Our target was a DP-EP family protein from Shewanella: MENTTGHAIFITLTVTLGKNNIPIFSYSNNDEPIIITKKSVITYELSDETEKGLKFIGATFDTPFDGIIDAVTVSNDGQLIHLLDLDQITGKTNFQFVLSNAQNSLMLISKDPQVINREEN

We started from this antibody Fv, with VH and VL each numbered sequentially: VH: EVQLVQSGAEVKKPGASVKVSCKASGYTFTSYSMHWVRQAPGQGLEWIGGIYGRGSDTKYRRKFQGRVTMTADTSTSTVYMELSSLRSEDTAVYYCTRLAPESLGGAFDYWGQGTLVTVSS VL: DVQVTQSPSSLSASVGDRVTITCRSSQSFPNVFGYNFLSWYLHKPGKAPQLLIYGASDRASGVPDRFSGSGSGTDFTLTISSLQPEDFATYYCLQLEDSLRTFGQGTKVEIK

This is the structural model for those sequences.
């Protein structure tokens, strides 16, 4: 009996405030594209260094119907966001994370992580 | 190559504080979160909390909230865990461990050698 | 608060035996698109814990293939297909729920 499938990728998104309180987004994979060669769950964990109580709300996609990312879900505490990639369509996609502050009164949009689906060699 | 080297054993009285260090080497320190796990005599492993990003975001198990403080010094690649208001029940071996990003599904891949903290009346 | 319980708490077995250890939660383990953030660790006295299994079923690098993980719902298992003398240890499961981690209480495996 097997109910666990797929590969998991775990990345930290760090949010800091730069000059003039401009949010700065950095990723533990150094903004490298995420390469997917089999069904995967891509997880981003939030490291909020802004002291604004940030949490994930969701993701937006430049090309939402390209079939590259199949689903998105956010953890109950808003500290993780998960993207399902079935790797059924070869291609590239870009997306942005949407975050809110503790009061849910403002939203931030991250810079564009990229996923590349390709066939396993 | 990857090493986590912890400070030496400590003996403390009830009510005191202890600060255990964990020096990391062999990888990019700021790209991985660091976590603390303890084992009391005759007991199992217990997750205490983790420190994320550049050291200003922490997550603690509720049981330790208010007594534990984790900090990081990026210039020395060292994480610290301070536990205050010590009780005899806090006698344990304390481990630091690295969150394995990207390929290991958020598991802990490297561990320090452990630091015995003894709290005796 | 999620509780994670392992069974048995301890067991004795002979070299060559098949050993099965379960990790059970009071609530369904978090399941993200069919992926379970559950890992298994081996811990020997005086040594640091060692990762065996991640993602419920994937072996960490260098882990012998006699170790396997599986499971569904609230129940996950670690199986040692043919117990070796070096497998004397305490085994722990670890569950990620949201951003929090919870270990099972451990299962001590003694070789007879």
């Amino acid at each position: 009996m097997e109910n666990t499938t797929g590969h998991a990728i775990f990345i930290t998104l760090t949010v800091t405030l730069g000059k003039n309180n401009i949010p700065i987004f950095s990723y533990s994979n150094n903004d490298e594209p995420i390469i997917i060669t089999k069904k995967s769950v891509i997880t981003y964990e939030l490291s909020d260094e802004t002291e604004k109580g940030l949490k994930f709300i969701g993701a937006t996609f430049d090309t939402p119907f390209d079939g590259i990312i199949d689903a998105v879900t956010v953890s109950n505490d808003g500290q993780l966001i998960h993207l399902l990639d079935l790797d059924q369509i070869t291609g590239k996609t870009n997306f942005q994370f949407v975050l809110s502050n503790a009061q849910n009164s403002l939203m931030l949009i991250s810079k564009d992580p990229q996923v590349i689906n390709r066939e396993e060699n | 190559e990857v090493q986590l080297v912890q400070s030496g054993a400590e003996v403390k009285k009830p009510g005191a504080s202890v600060k255990v260090s964990c020096k990391a080497s062999g990888y990019t320190f700021t790209s991985y979160s660091m976590h603390w796990v303890r084992q009391a005599p005759g007991q199992g492993l217990e997750w205490i909390g983790g420190i994320y990003g550049r050291g200003s975001d922490t997550k603690y198990r509720r049981k330790f909230q208010g007594r534990v403080t984790m900090t990081a010094d990026t210039s020395t690649s060292t994480v610290y865990m301070e536990l205050s208001s010590l009780r005899s029940e806090d006698t344990a071996v304390y481990y630091c461990t690295r969150l394995a990003p990207e390929s290991l599904g958020g598991a802990f891949d490297y561990w320090g050698q452990g630091t015995l903290v003894t709290v005796s009346s | 608060d999620v509780q994670v319980t392992q069974s048995p708490s301890s067991l004795s077995a002979s070299v060559g035996d098949r050993v099965t250890i379960t990790c059970r939660s009071s609530q369904s383990f978090p399941n993200v698109f069919g992926y379970n953030f559950l890992s298994w660790y081996l811990h020997k006295p005086g040594k640091a814990p060692q990762l065996l299994i991640y993602g419920a079923s994937d072996r960490a690098s260098g882990v012998p293939d006699r170790f396997s993980g599986s499971g569904s719902g609230t129940d996950f298992t670690l199986t040692i297909s043919s117990l070796q003398p070096e497998d004397f240890a305490t085994y722990y499961c670890l569950q990620l729920e949201d951003s929090l981690r919870t270990f099972g209480q451990g299962t001590k495996v003694e070789i007879k």

Every structure and effect you'll meet here was computed by a predictive model, and none was measured.

The first variant combined VH P101W, VL N36Y and VL D58L. P101 had no stable partner, while N36 only grazed target N3, and D58 target G6. As long as these replacements were included, the binder was predicted to fall far short of the start. No reliable complex emerged to tell us why. The starting design remained the template, meaning our best design so far.

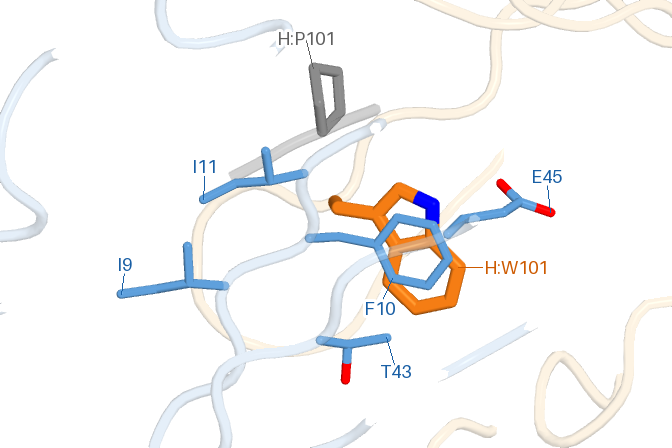
VH P101W overlaid on the earlier pose near target I9, F10 and I11, with the old side chain gray, the new one orange and target residues blue. In every panel, a dashed line is a polar contact in that particular model; only those that persist from model to model count as bonds in the text.

Next came VH G53R and VH E102P. G53 had brushed target T14, S47 and E49, and E102 had hydrogen-bonded to target F10, backbone to backbone. The predicted effect on binding: favorable. R53 bonded to and lay against T14, while P102 kept the backbone bond and settled against target F10 and I11. Arginine's reach and proline's rigidity may each have helped, but we couldn't separate them. Both entered the template.

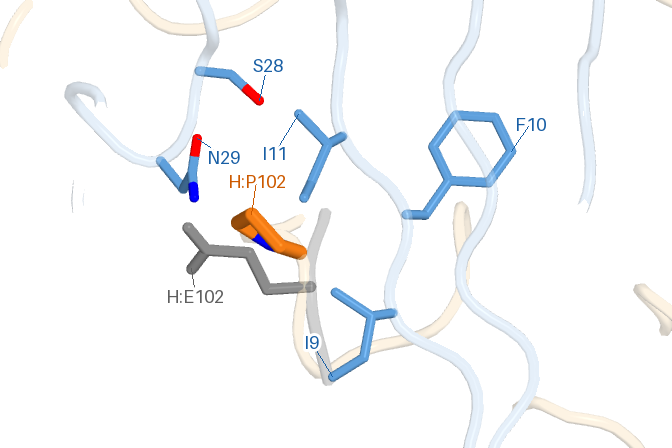
VH E102P beside target F10, I11 and N29.

Then we had VH Y52L, VH P102V and VL P30T. Y52 had hydrogen-bonded to target E45 and rested on E45 and S47, P102 had lain against target F10 and I11, and P30 had no lasting contact. With these replacements present, modelled binding appeared diminished. Leucine, lacking a hydroxyl, lost the E45 bond, and valine kept only the backbone bond to F10. Either loss could have mattered, and the template stood.

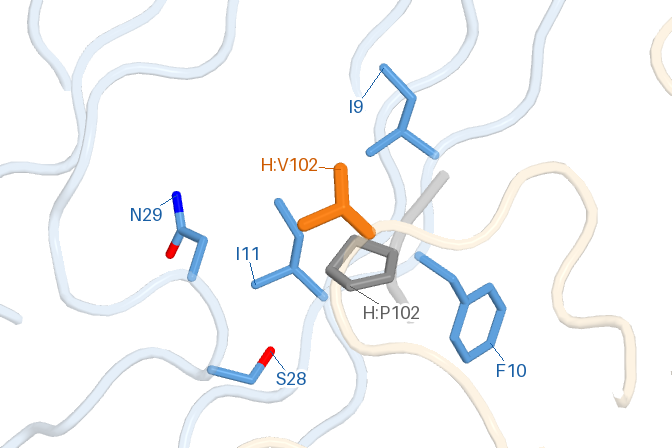
VH P102V near target I9, F10 and I11.

Now consider VH G106M with VL D58Y. G106 had skimmed target F10, and D58 target G6 and H7. This variant's predicted grip loosened sharply, and it was dropped. Its placement was too uncertain to read contacts from, so crowding by the larger side chains was only a guess.

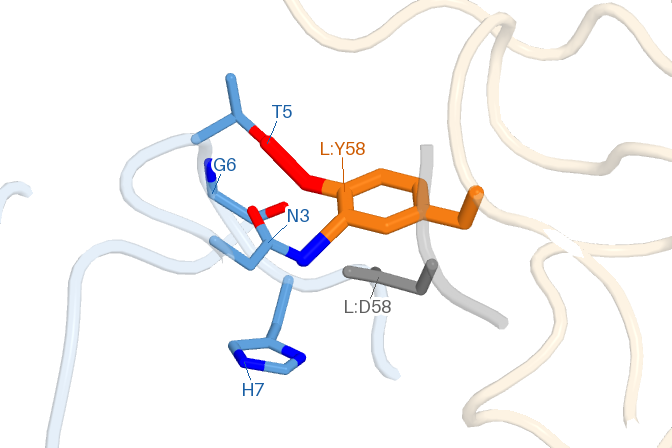
VL D58Y beside target T5, G6 and H7.

Another variant paired VH P102Y with VH S103V. The proline had held target F10 and I11, while the serine had scarcely reached target A8. After these replacements, the computed affinity was much lower, and neither was kept. Y102 leaned on target I9 and lost the backbone bond to F10, while V103 still hardly met A8. That suggested CDR-H3 had slipped from its pairing with the target strand.

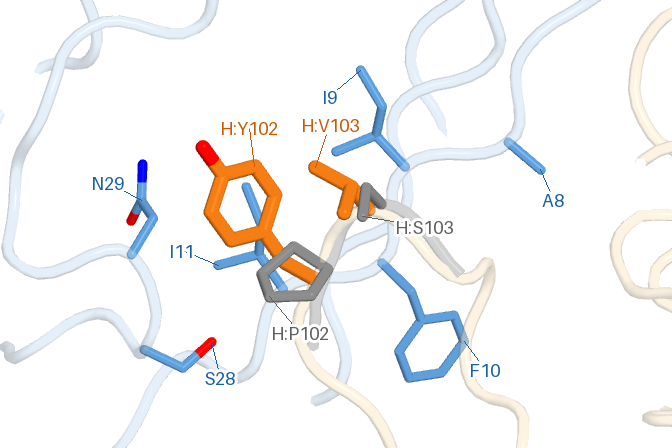
VH P102Y and S103V along target A8 to I11.

What about VH R53G with VH P102S? R53 had engaged target T14, and P102 target F10 and I11. So here was the deal: this variant was predicted to bind worse. G53 made a backbone bond to target S47 but left T14, and S102 held F10 but released I11. Those losses probably outweighed the gain, and the template kept its arginine and proline.

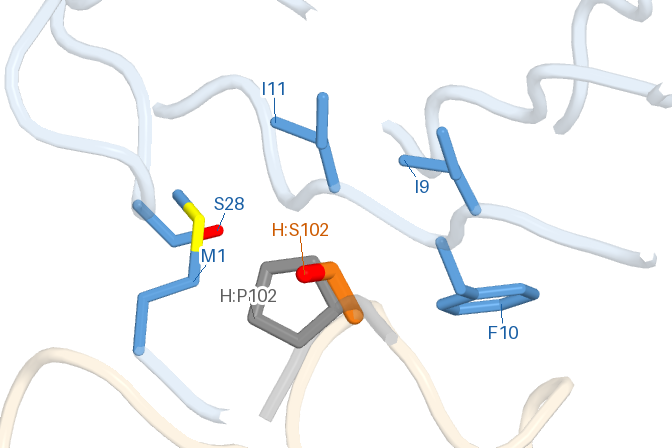
VH P102S next to target F10, I11 and S28.

VH D57N came alone. The aspartate had nestled against target S47 and D48, hydrogen-bonding to S47 and the D48 backbone. As long as D57N was included, the binder was expected to underperform the template, so D57 stayed. Asparagine kept the S47 bond but lost the one to D48, perhaps because a neutral amide accepts hydrogen bonds less strongly than a carboxylate. New contacts elsewhere didn't make up the difference.

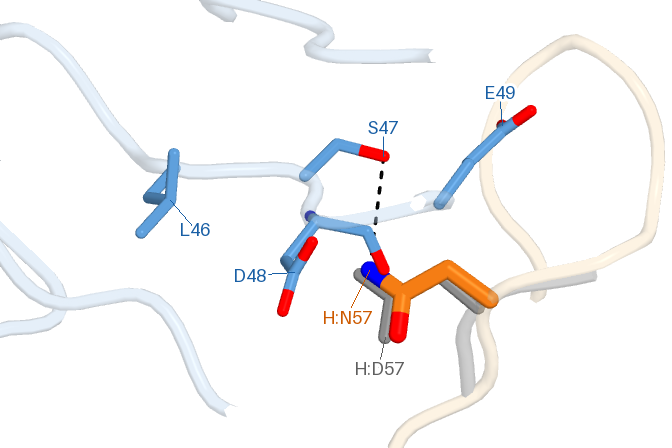
VH D57N beside target L46 to E49.

Then VH Y52I arrived with VH D57T. Y52 had bonded to target E45, and D57 to target S47 and the D48 backbone. The computed verdict on this pair: unfavorable. Threonine preserved the aspartate's bonds, but isoleucine lost E45 altogether, and VH R53 no longer lay against target T14. That cast suspicion on removing the tyrosine, without isolating it. The template was unchanged.

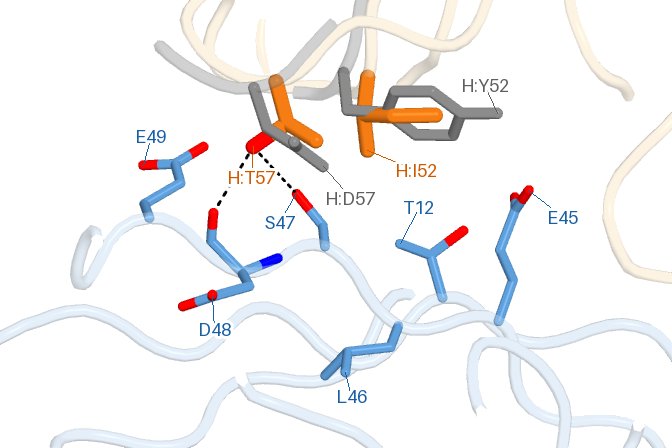
VH Y52I and D57T near target E45, S47 and D48.

The next variant carried VH P101E, VL F33E and VL L96F. P101 had no regular partner, F33 had covered target V41, A71, V72, T73, H82 and L84, and L96 had touched target F10 and L80. In their presence, predicted binding appeared enhanced, and all three joined the template. E33 traded that broad packing for a salt bridge to target K39, F96 stayed on F10, and E101 found no steady contact. Pairing opposite charges was a plausible benefit, though no single replacement could take the credit.

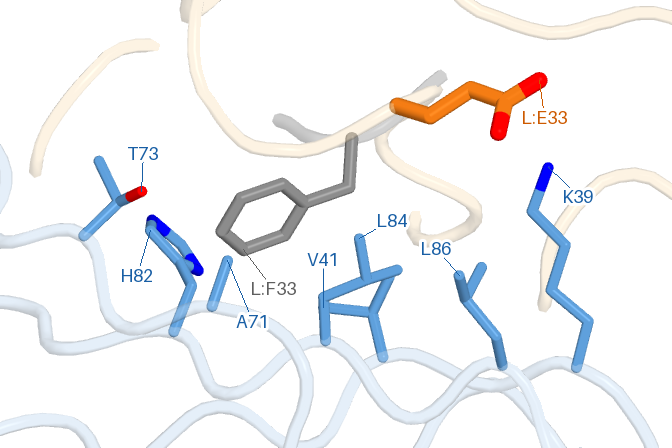
VL F33E among target K39, V41, H82 and L84.

Take VL N36Y, where the asparagine had only just reached target A8. The modelled grip neither tightened nor loosened appreciably. Yet tyrosine spread over target A8, K39, S40 and V41 and bonded to the K39 backbone. Losses elsewhere may have offset that, since VH R53 lost a bond to target S26 and VH S56 its packing against target E49. The template retained N36.

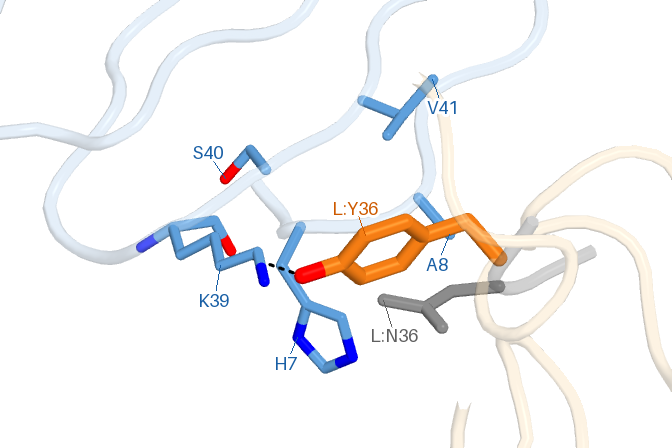
VL N36Y with target A8, K39, S40 and V41.

VL F96I changed a ring that had rested on target F10. After this replacement, the predicted affinity was higher, and I96 was carried forward. Isoleucine still touched F10, while VL V32 gained target L84 and VL D98 bonded to the backbone of target D77. The smaller, branched side chain may have let the neighboring loops seat better.

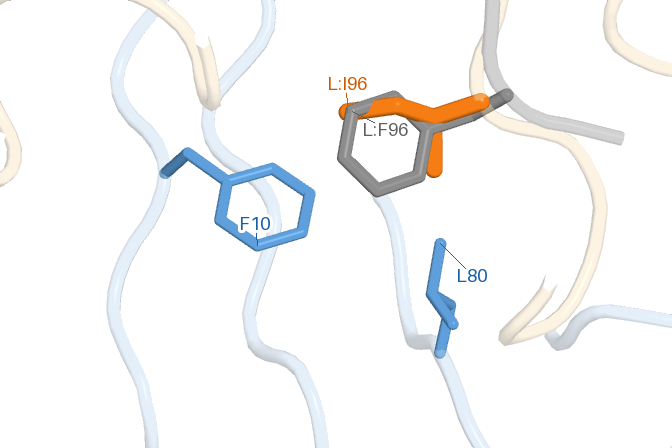
VL F96I near target F10 and L80.

We moved to VH G105I, at a glycine whose backbone had hydrogen-bonded to that of target A8. Here was the deal with this variant: it was predicted to bind far worse, and it was set aside. Isoleucine touched A8, but the bond disappeared, and VH L99 came off target F10. Adding a side chain probably kept the backbones apart.

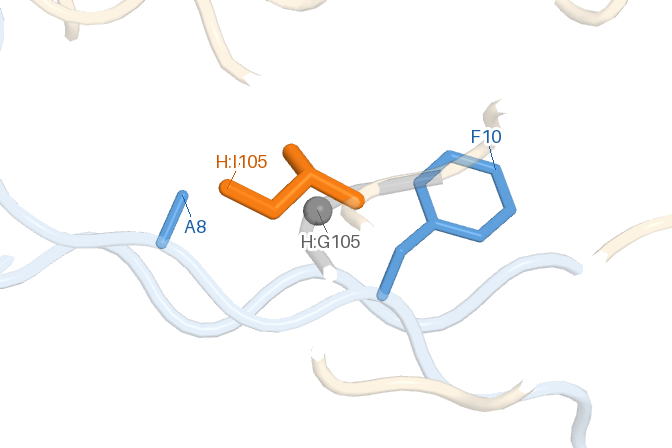
VH G105I beside target A8 and F10.

VH G105R followed, together with VL G34A. G105 had that same bond to target A8, and G34 had faint contact with target V41. As long as both were included, the binder was expected to trail the template badly, and neither was adopted. R105 lost the bond and merely brushed target I9 and F10, while A34 behaved much like its predecessor. Position 105 seemed the likelier cause.

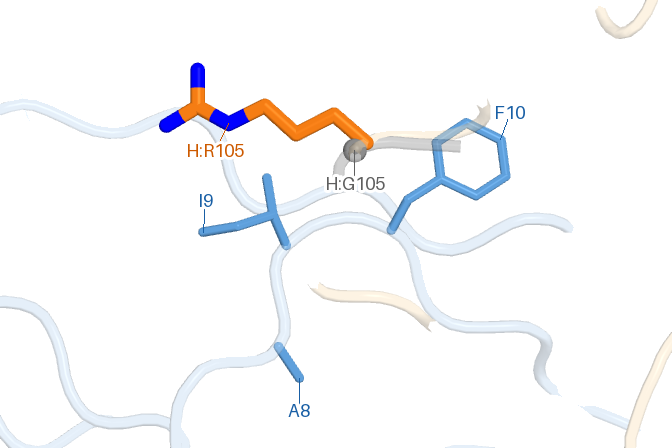
VH G105R near target A8, I9 and F10.

Then came D57K, L99W and P102Y, all in VH. D57 had bonded to target S47, L99 had rested on target F10, and P102 had paired with the F10 backbone while touching target I11 and N29. Their predicted effect on binding: strongly unfavorable. K57 bonded to target Q79 and the L46 backbone, W99 stayed on F10, and Y102 added target I9 to the proline's contacts. But the whole binder shifted, perhaps to accommodate the bulk, and CDR-H2 gave up earlier contacts with target L46, S47 and E49. We stayed with the template.

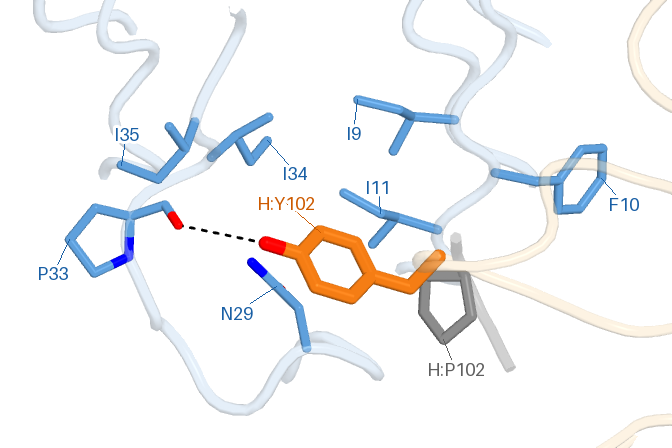
VH P102Y among target I9, F10, I11 and N29.

Another combination was VH P102L, VL D98Y and VL R101Y. P102 had engaged target F10, I11 and N29, D98 had bonded to the backbone of target N76 and D77, and R101 had formed a salt bridge with target E45. In their presence, computed binding appeared greatly diminished, and none was retained. Removing the salt bridge may have cost more than easing the repulsion between D98 and D77 returned, but there was no trustworthy pose to check.

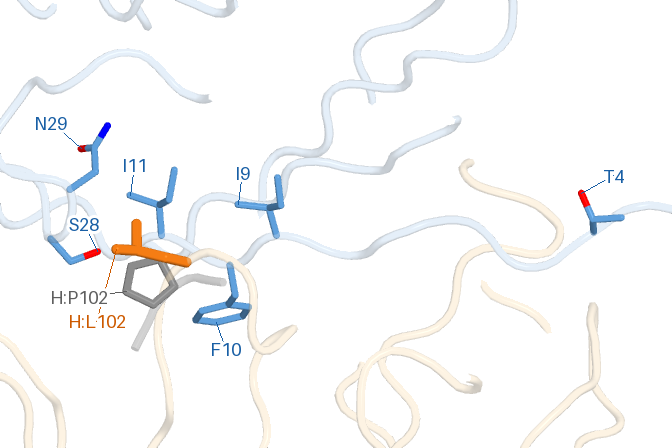
VH P102L beside target F10, I11 and N29.

VH L99T by itself changed the leucine lying against target F10. The predicted grip loosened greatly, so L99 stayed. Threonine made no stable contact, and VL V32 lost target L84. The new side chain was probably too short and polar to cover the F10 ring.

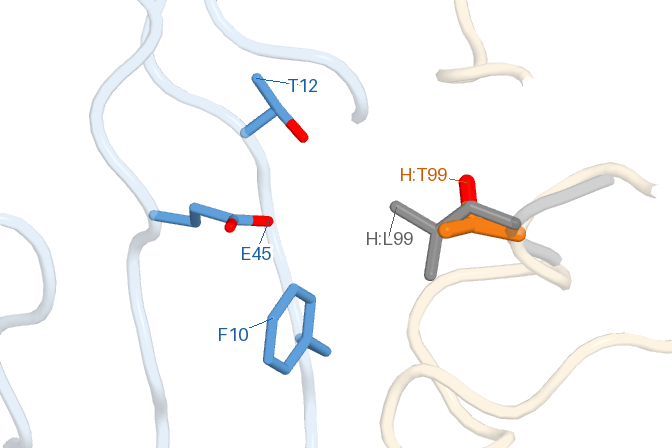
VH L99T near target F10, T12 and E45.

VH G105F put a ring on the residue that had paired with the backbone of target A8. After this replacement, the modelled affinity was far lower, and the template kept its glycine. Phenylalanine lay against target H7 and A8, but the backbone bond vanished and VL D58 let go of H7. As with isoleucine and arginine, there seemed to be too little room.

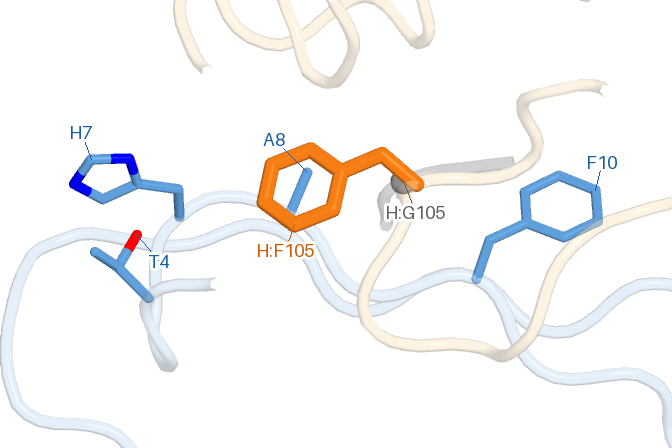
VH G105F beside target H7, A8 and F10.

The best design overall carried VH G53R, P101E and E102P, with VL F33E and L96I. It was predicted to bind far better than the start, through a confidently modelled interface.

Here was its sequence: VH: EVQLVQSGAEVKKPGASVKVSCKASGYTFTSYSMHWVRQAPGQGLEWIGGIYRRGSDTKYRRKFQGRVTMTADTSTSTVYMELSSLRSEDTAVYYCTRLAEPSLGGAFDYWGQGTLVTVSS VL: DVQVTQSPSSLSASVGDRVTITCRSSQSFPNVEGYNFLSWYLHKPGKAPQLLIYGASDRASGVPDRFSGSGSGTDFTLTISSLQPEDFATYYCLQIEDSLRTFGQGTKVEIK

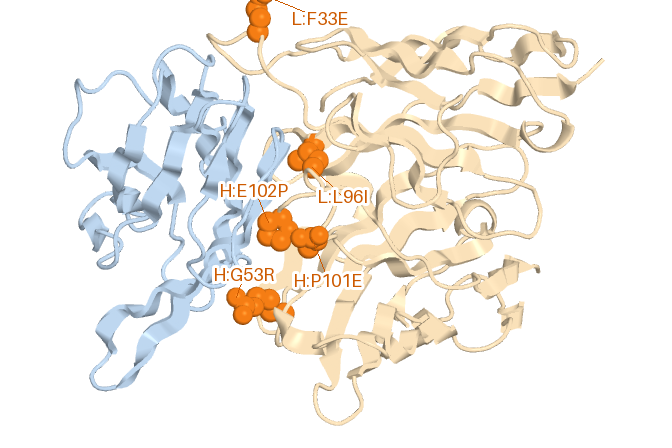
The final complex, with the target pale blue, the binder pale orange and side chains differing from the start as orange spheres.

So what did this target want? The predictions favored a CDR-H3 that paired with the target's backbone, through VH G105 at target A8 and VH P102 at target F10. They favored hydrophobic side chains of the right size around the F10 ring: leucine at VH 99 and isoleucine over phenylalanine at VL 96, alongside the untested VL F37.

Around that core, they favored polar partners. VH Y52 and VL R101 held target E45, VH D57 bonded to target S47, and VH R53 reached target T14 and S26. VH S56 and K59 bonded to target E49 and Q79 respectively, and VL D98 and S99 held the target loop around D77. Of these, only D57 was tested alone, and aspartate beat asparagine.

The predictions argued against bulk at VH 105, a short polar residue at VH 99, and combinations that removed VH Y52 or P102. Extra contacts alone were no guarantee of better predicted binding, least of all when the backbone pairing was lost.